# Nanobody mutations against a rhodanese domain protein

The starting design was a 117-residue nanobody (VHH) modelled against a rhodanese domain protein from *Lachnoclostridium phytofermentans*. All structures and binding outcomes here are predictions, with no affinity measurements behind them.

Target sequence: MYFEGVRLDEISRYIDRKDAIIVDLRKKEDYDKGHIPNAVSVPYTSSEELAEKVRYFKVIILYCYRGNLSMLAARDLSGIQGKVYHICGGIHAYPYRLER

Starting nanobody: QVQLQESGGGLVEAGGSLRLSCLGSGLTSSLFMMGWFRQAPGKEREFVASIRLPGGFTNYADSVKGRFTISRDNAKNTVYLQMSSLKPEDTAVYYCAGLTGSGDYVWGQGTQVTVSS

In silico complex, binder last:
Amino acid sequence: MYFEGVRLDEISRYIDRKDAIIVDLRKKEDYDKGHIPNAVSVPYTSSEELAEKVRYFKVIILYCYRGNLSMLAARDLSGIQGKVYHICGGIHAYPYRLER
Amino acid sequence: QVQLQESGGGLVEAGGSLRLSCLGSGLTSSLFMMGWFRQAPGKEREFVASIRLPGGFTNYADSVKGRFTISRDNAKNTVYLQMSSLKPEDTAVYYCAGLTGSGDYVWGQGTQVTVSS
Repeated sequence: MYFEGVRLDEISRYIDRKDAIIVDLRKKEDYDKGHIPNAVSVPYTSSEELAEKVRYFKVIILYCYRGNLSMLAARDLSGIQGKVYHICGGIHAYPYRLER
Repeated sequence: QVQLQESGGGLVEAGGSLRLSCLGSGLTSSLFMMGWFRQAPGKEREFVASIRLPGGFTNYADSVKGRFTISRDNAKNTVYLQMSSLKPEDTAVYYCAGLTGSGDYVWGQGTQVTVSS
């Protein structure tokens, strides 16, 4: 069971990984305005609901607006075997083109 | 909404092959990923293979690597699982699944695969 922060320059290694899921924990409406490529929209409600959506992935990358929520969500995520990361600085620190 | 329908299951001898099909209908453009899961009696459902619809990237469980191949026919809205070198431990109900951009899973009804020794 692993948890750690991912720096922005490390994110590119995971964006196209076949066994990874990138999870946007922000509100759906903010996701629709722009999100990290290949991210799915799962507004955060509970660690149990999040676990059900990600448990089949070997790498789980969580992000929110600035990183605080995704860090706490990553810490609290349990009952899964995948490696859990969060994006330090959240989407605010992401400098590349977002997907709509 | 999306509906998924599996076909191609059956009884096969160990070492044999089967091809499973998953036909998608409805709003299949909403899917981020499609794949196959399986559930043996008394066990939890486990991942088998997936194909990411953007980019076509595939992923496999370690237990099936080199024996199973997932592929997609975009024109027919169909995902296939070619199973080769089948073993008795592959016996399970195989479910087609889709993962939406909202992280929701859509499941088919399942198709039985039985591998006899």

Residues are numbered sequentially along each chain, not by an antibody scheme.

CDR3 lay along the target from S41 to F57. Nanobody G101 formed a backbone-to-backbone hydrogen bond with S41, while S102, D104 and Y105 gathered around the helical target residue K53. Nanobody L99 and M33 rested against target F57, and Y105 and framework F37 against target Y56.

In CDR1, F32 met target N38. In CDR2, R52 hydrogen-bonded to the backbone of target R17, and the nanobody's own F57 leaned on target K18. Framework D62 formed a salt bridge with target K58, which also lay near the like charge of nanobody K65.

Each candidate was compared with the parent sequence, meaning the best design up to that point.

## D104S

D104S in CDR3 was predicted to be strongly deleterious. The aspartate had formed a salt bridge with target K53, and with serine the complex could not be modelled confidently. A short, neutral side chain cannot balance the lysine's charge, so this pairing probably helped anchor the loop.

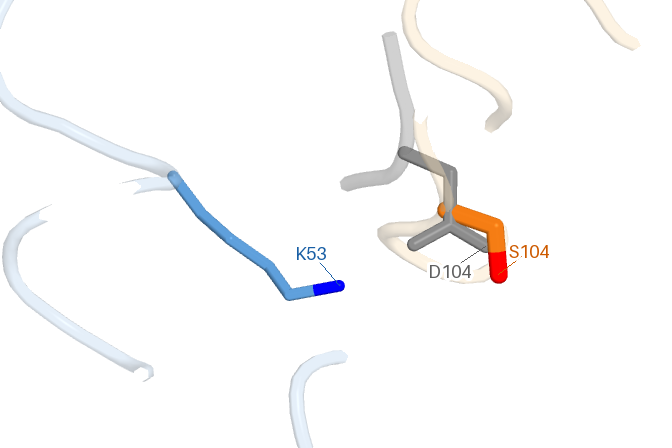
D104S beside target K53, with the old side chain in gray, the new one in orange and target residues in blue. In every panel, a dashed line is a polar contact in that particular model; the text goes by what most predictions agree on, which may be fewer bonds.

## P54R

P54R in CDR2 outperformed the starting design in silico. Proline had only grazed target N38, whereas arginine reached target E99 and formed a salt bridge. Nanobody R52 also gained a hydrogen bond to the backbone of target A20. The long, positive side chain appeared to suit this acidic neighbour, and the candidate became the parent sequence.

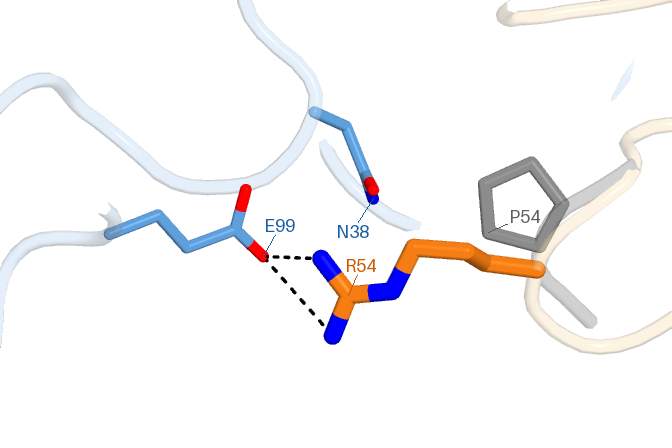
P54R with target N38 and E99.

## R52Y

The predicted effect of R52Y in CDR2 was strongly negative. Arginine had hydrogen-bonded to the backbone of target R17 and A20, and tyrosine left no reliable binding pose. A rigid ring may fit poorly where a flexible, polar side chain had followed the target backbone.

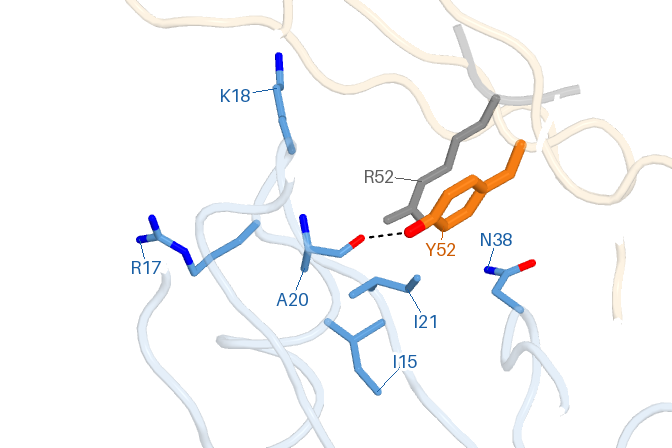
R52Y among target I15, R17, K18, A20, I21 and N38.

## F57Y

F57Y in the nanobody's CDR2 was predicted to be neutral. Both rings made only glancing contact with target K18, and the added hydroxyl found no evident partner. The parent sequence kept phenylalanine.

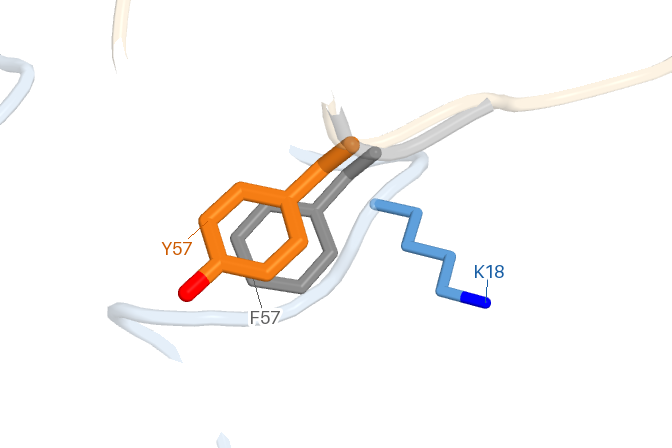
Nanobody F57Y next to target K18.

## F32Y

F32Y in CDR1 underperformed in silico. Phenylalanine had packed against target N38 and V40, but tyrosine kept only V40. In this arrangement the hydroxyl seemed to cost some packing without earning a hydrogen bond, and the mutation was set aside.

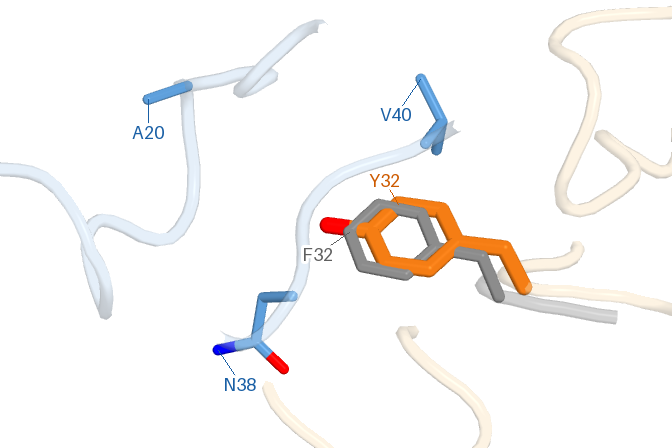
F32Y with target A20, N38 and V40.

## Y105I

Y105I in CDR3 underperformed by a wide margin in silico. Tyrosine had hydrogen-bonded to the backbone of target K53 and packed against K53 and Y56. With isoleucine, the nanobody had no dependable placement, suggesting that hydrophobicity alone could not replace the ring and its hydroxyl.

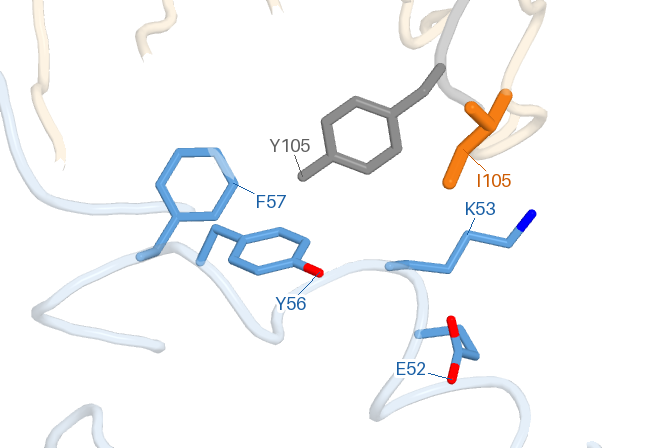
Y105I near target E52, K53, Y56 and F57.

## L99G

For L99G in CDR3, the predicted effect was sharply negative. Leucine had rested against target F57, and the glycine candidate yielded no convincing complex. Removing the side chain probably left a gap beside that ring and may also have loosened the loop.

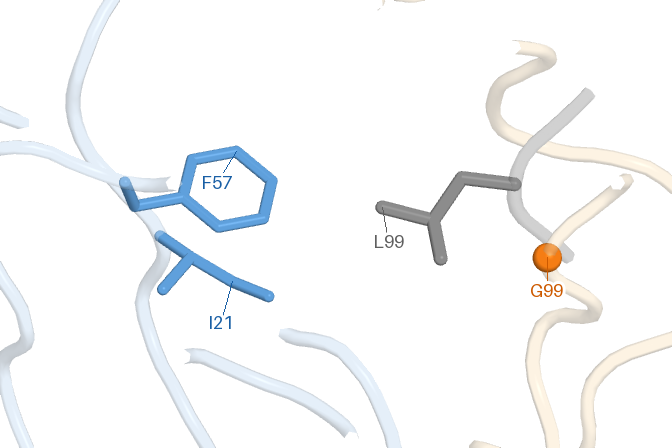
L99G with target I21 and F57.

## Y105N

Y105N was predicted to be highly deleterious. The model again failed to settle on a pose without the tyrosine's contacts to target K53 and Y56. Asparagine can hydrogen-bond, but it is short and offers little packing surface. Together with Y105I, this suggested a need for both reach and a broad ring.

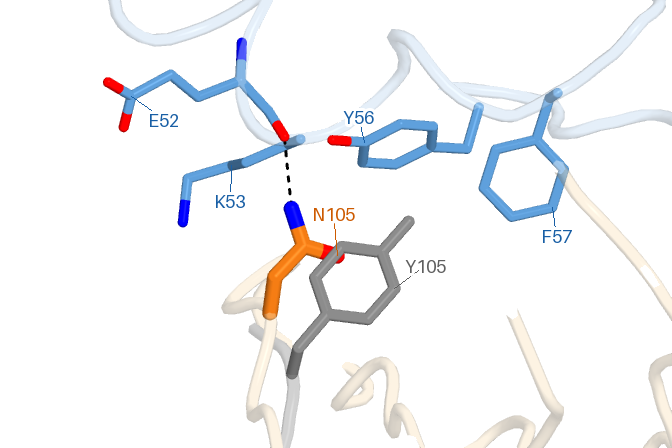
Y105N near target E52, K53, Y56 and F57.

## G103S

G103S in CDR3 greatly underperformed the parent sequence in silico. Glycine had only brushed target V40, V42 and K53, yet serine left the docking uncertain. Such light contacts did not explain the loss. The loop may need a backbone shape that favors glycine, or may have no room for a side chain.

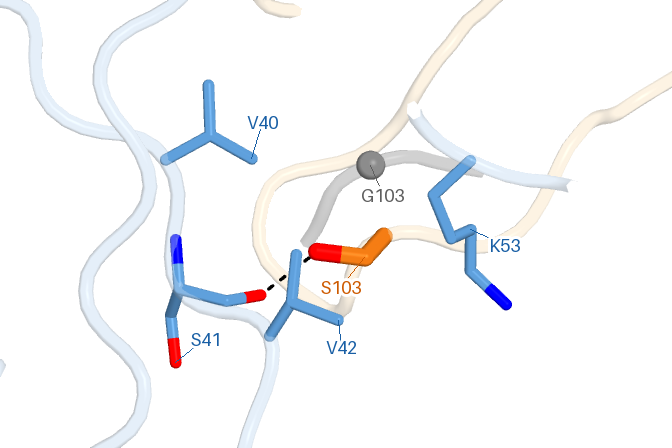
G103S among target V40, S41, V42 and K53.

## S102V

The predicted effect of S102V in CDR3 was negative. A backbone hydrogen bond between position 102 and target K53 disappeared, and valine only skimmed K28, S41, V42 and K53. Its branched side chain may have nudged the loop out of position.

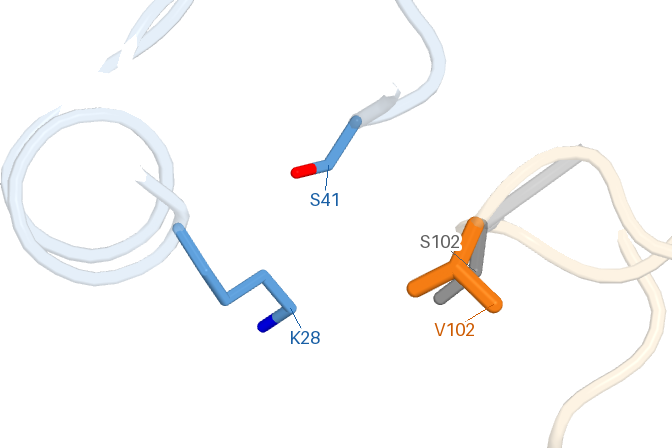
S102V with target K28 and S41.

## G101Y

G101Y in CDR3 was predicted to be beneficial. Tyrosine preserved the backbone-to-backbone hydrogen bond with target S41 and added no clear contact, so the reason for the gain was not evident. It may have restrained the loop more than glycine did. This candidate, carrying P54R+G101Y, became the parent sequence.

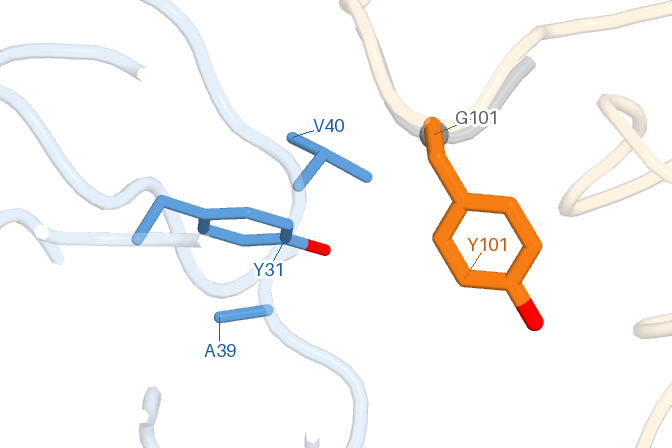
G101Y near target Y31, A39 and V40.

## F32Y on the P54R+G101Y parent

On this parent sequence, F32Y outperformed in silico. Tyrosine kept the phenylalanine's packing against target N38 and V40, extended it to target I21 and F57, and hydrogen-bonded to the backbone of A20.

Nearby, nanobody R54 gained a salt bridge with target D16 and packed against N38, while Y101 hydrogen-bonded to N38. In exchange, nanobody N59 lost its packing on target K18 and D19, and S102 lost its backbone hydrogen bond to K53.

The only sequence difference from the earlier F32Y candidate was G101Y. The tyrosine at 101 may therefore have favored a seating in which the hydroxyl at 32 could find a partner. F32Y was carried forward.

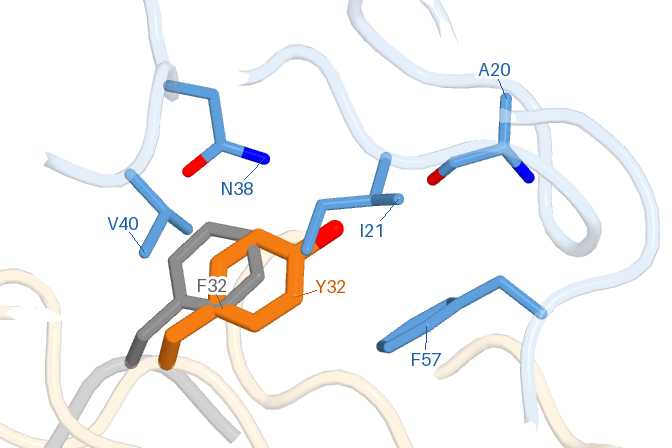
F32Y with target A20, I21, N38, V40 and F57.

## R52Y on the P54R+G101Y+F32Y parent

R52Y was predicted to be severely deleterious here too. Arginine now made only faint contact with target R17, K18, D19 and A20, but replacing it still left no trustworthy pose. Lost hydrogen bonds therefore could not be the whole explanation, and the ring's shape or the missing charge may have mattered.

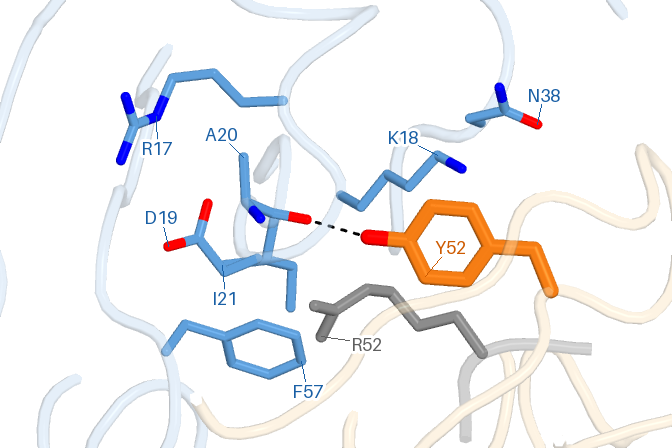
R52Y among target R17, K18, D19, A20, I21, N38 and F57.

## S102V on the P54R+G101Y+F32Y parent

This time the predicted effect of S102V was strongly negative. Serine had lightly touched target K28 and S41. Valine packed against K28, but the salt bridge between nanobody R54 and target D16 was lost. Both valine candidates thus gave up a polar contact, consistent with the branched residue disturbing how the nanobody sat.

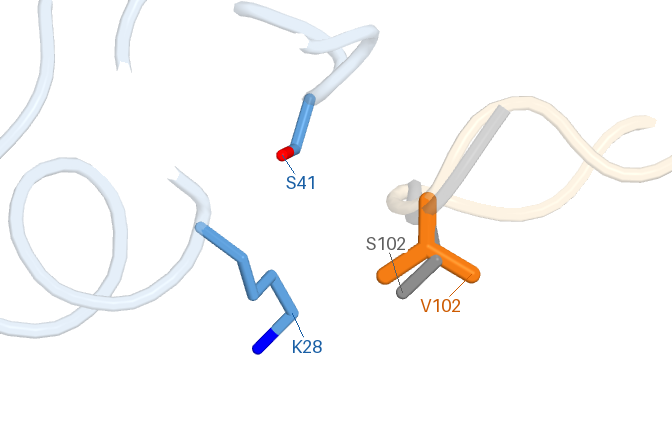
S102V beside target K28 and S41.

## Y101M

Y101M substantially underperformed in silico. Methionine kept the backbone bond to target S41 but lost the tyrosine's hydrogen bond and packing with N38. Nanobody Y32 also lost its packing on N38, and R54 gained a hydrogen bond to N38 while losing its salt bridge with target D16. A flexible, nonpolar side chain apparently could not hold this cluster together.

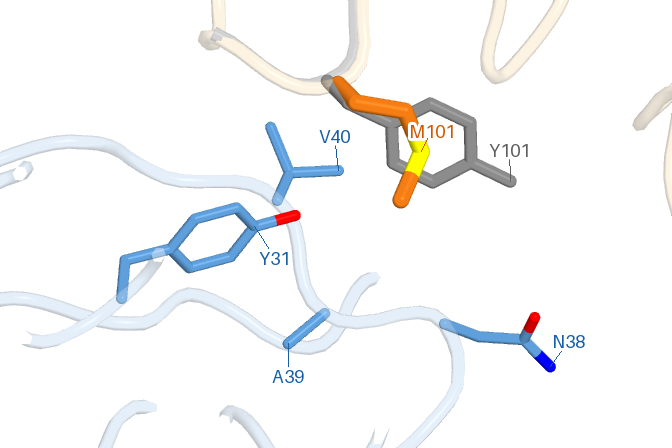
Y101M with target Y31, N38, A39 and V40.

## Y101H

Y101H was predicted to be strongly deleterious. The bond to target S41 survived, but the contacts from position 101 to N38 did not. Nanobody Y32 lost its hold on target A20, I21 and F57, although N59 regained packing on target D19. Histidine is aromatic and polar, but was perhaps too short to stand in for tyrosine.

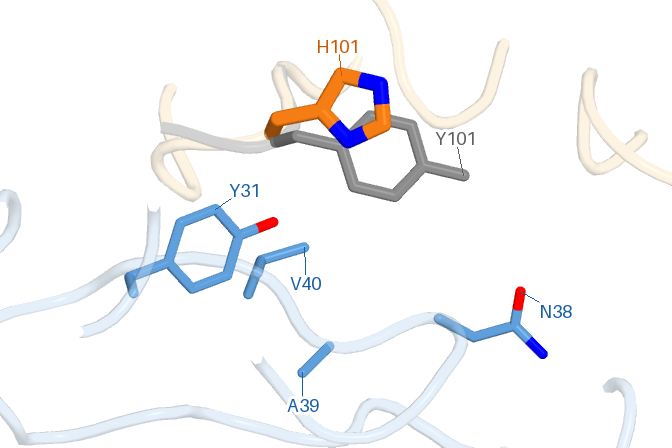
Y101H with target Y31, N38, A39 and V40.

## L53W

The predicted effect of L53W in CDR2 was probably negative. Neither leucine nor tryptophan made consistent contact with the target, but the neighbouring R54 lost its salt bridge with target D16. Any cost was likely indirect, perhaps through the bulky ring reshaping the loop.

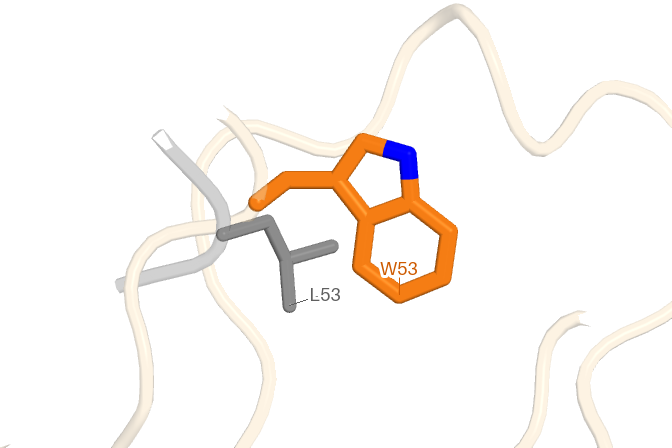
L53W, with no target residue close enough to be drawn.

## Y101R

Y101R underperformed heavily in silico. Arginine retained the bond to target S41 but not the contacts with N38, and nanobody Y32 again withdrew from target A20, I21 and F57. New packing of R54 on target E99 and a restored backbone bond from S102 to target K53 did not compensate. All three replacements at 101 pointed to tyrosine supporting both N38 and the placement of Y32.

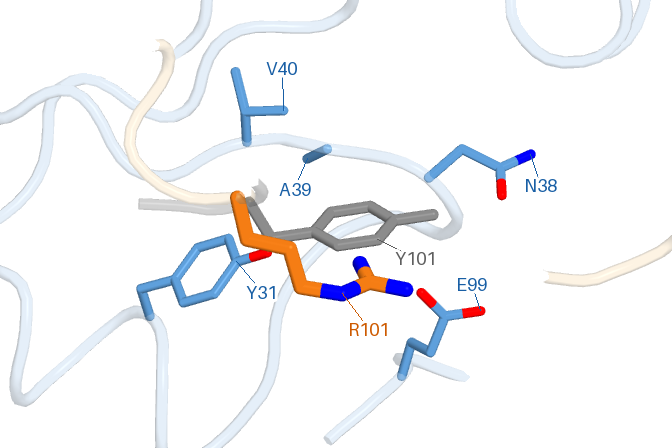
Y101R with target Y31, N38, A39, V40 and E99.

## R52W

For R52W, the predicted effect was markedly negative. Tryptophan replaced an arginine lying loosely along target R17 to A20, and no well-defined complex emerged. As with tyrosine, a large neutral ring seemed unsuited to this polar stretch, though the contacts did not reveal why.

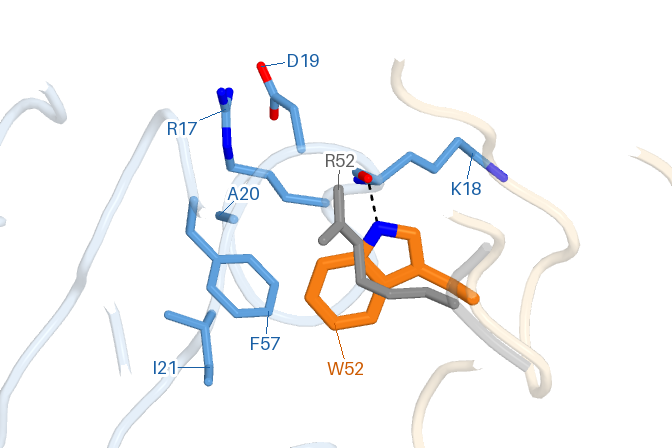
R52W among target R17, K18, D19, A20, I21 and F57.

## Final design

The best design was F32Y+P54R+G101Y. It far outperformed the starting design in silico, and its interface was modelled with confidence.

Final nanobody: QVQLQESGGGLVEAGGSLRLSCLGSGLTSSLYMMGWFRQAPGKEREFVASIRLRGGFTNYADSVKGRFTISRDNAKNTVYLQMSSLKPEDTAVYYCAGLTYSGDYVWGQGTQVTVSS

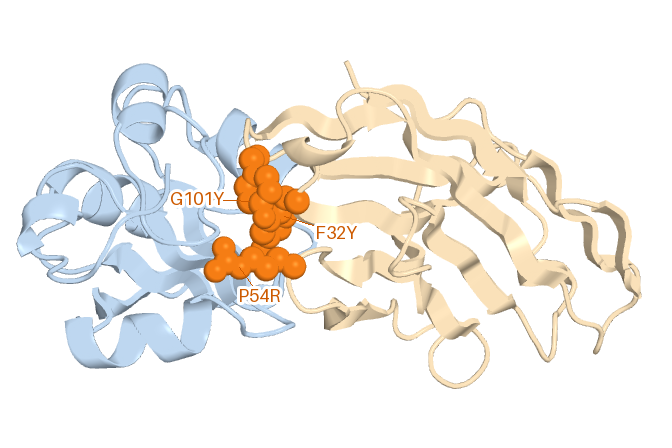
The whole final complex, with the target in pale blue, the nanobody in pale orange and side chains that differ from the start as orange spheres.

## What this target wants from a binder

Around target K53, the predictions favor an acidic side chain at nanobody 104, tyrosine at 105 and glycine at 103, whose backbone hydrogen-bonded to K53 in the final model. Target F57 is best met with hydrophobic bulk, supplied by L99, M33 and Y32. Framework F37 and F47 covered target Y56, though they and M33 were never varied.

Around target N38, the predictions favor tyrosines at both 101 and 32. Y101 bonded to N38 and the S41 backbone, while Y32 reached the A20 backbone and helped only once Y101 was present. Arginine at 54 adds a long, positive side chain that can pair with target D16 and E99.

The predictions argue against large rings in place of R52, valine at 102, methionine, histidine or arginine at 101, and probably tryptophan at 53. Light contact is no sign that a position is free to change: nanobody F57 tolerated tyrosine, but mutations at R52, S102 and G103 carried large predicted losses.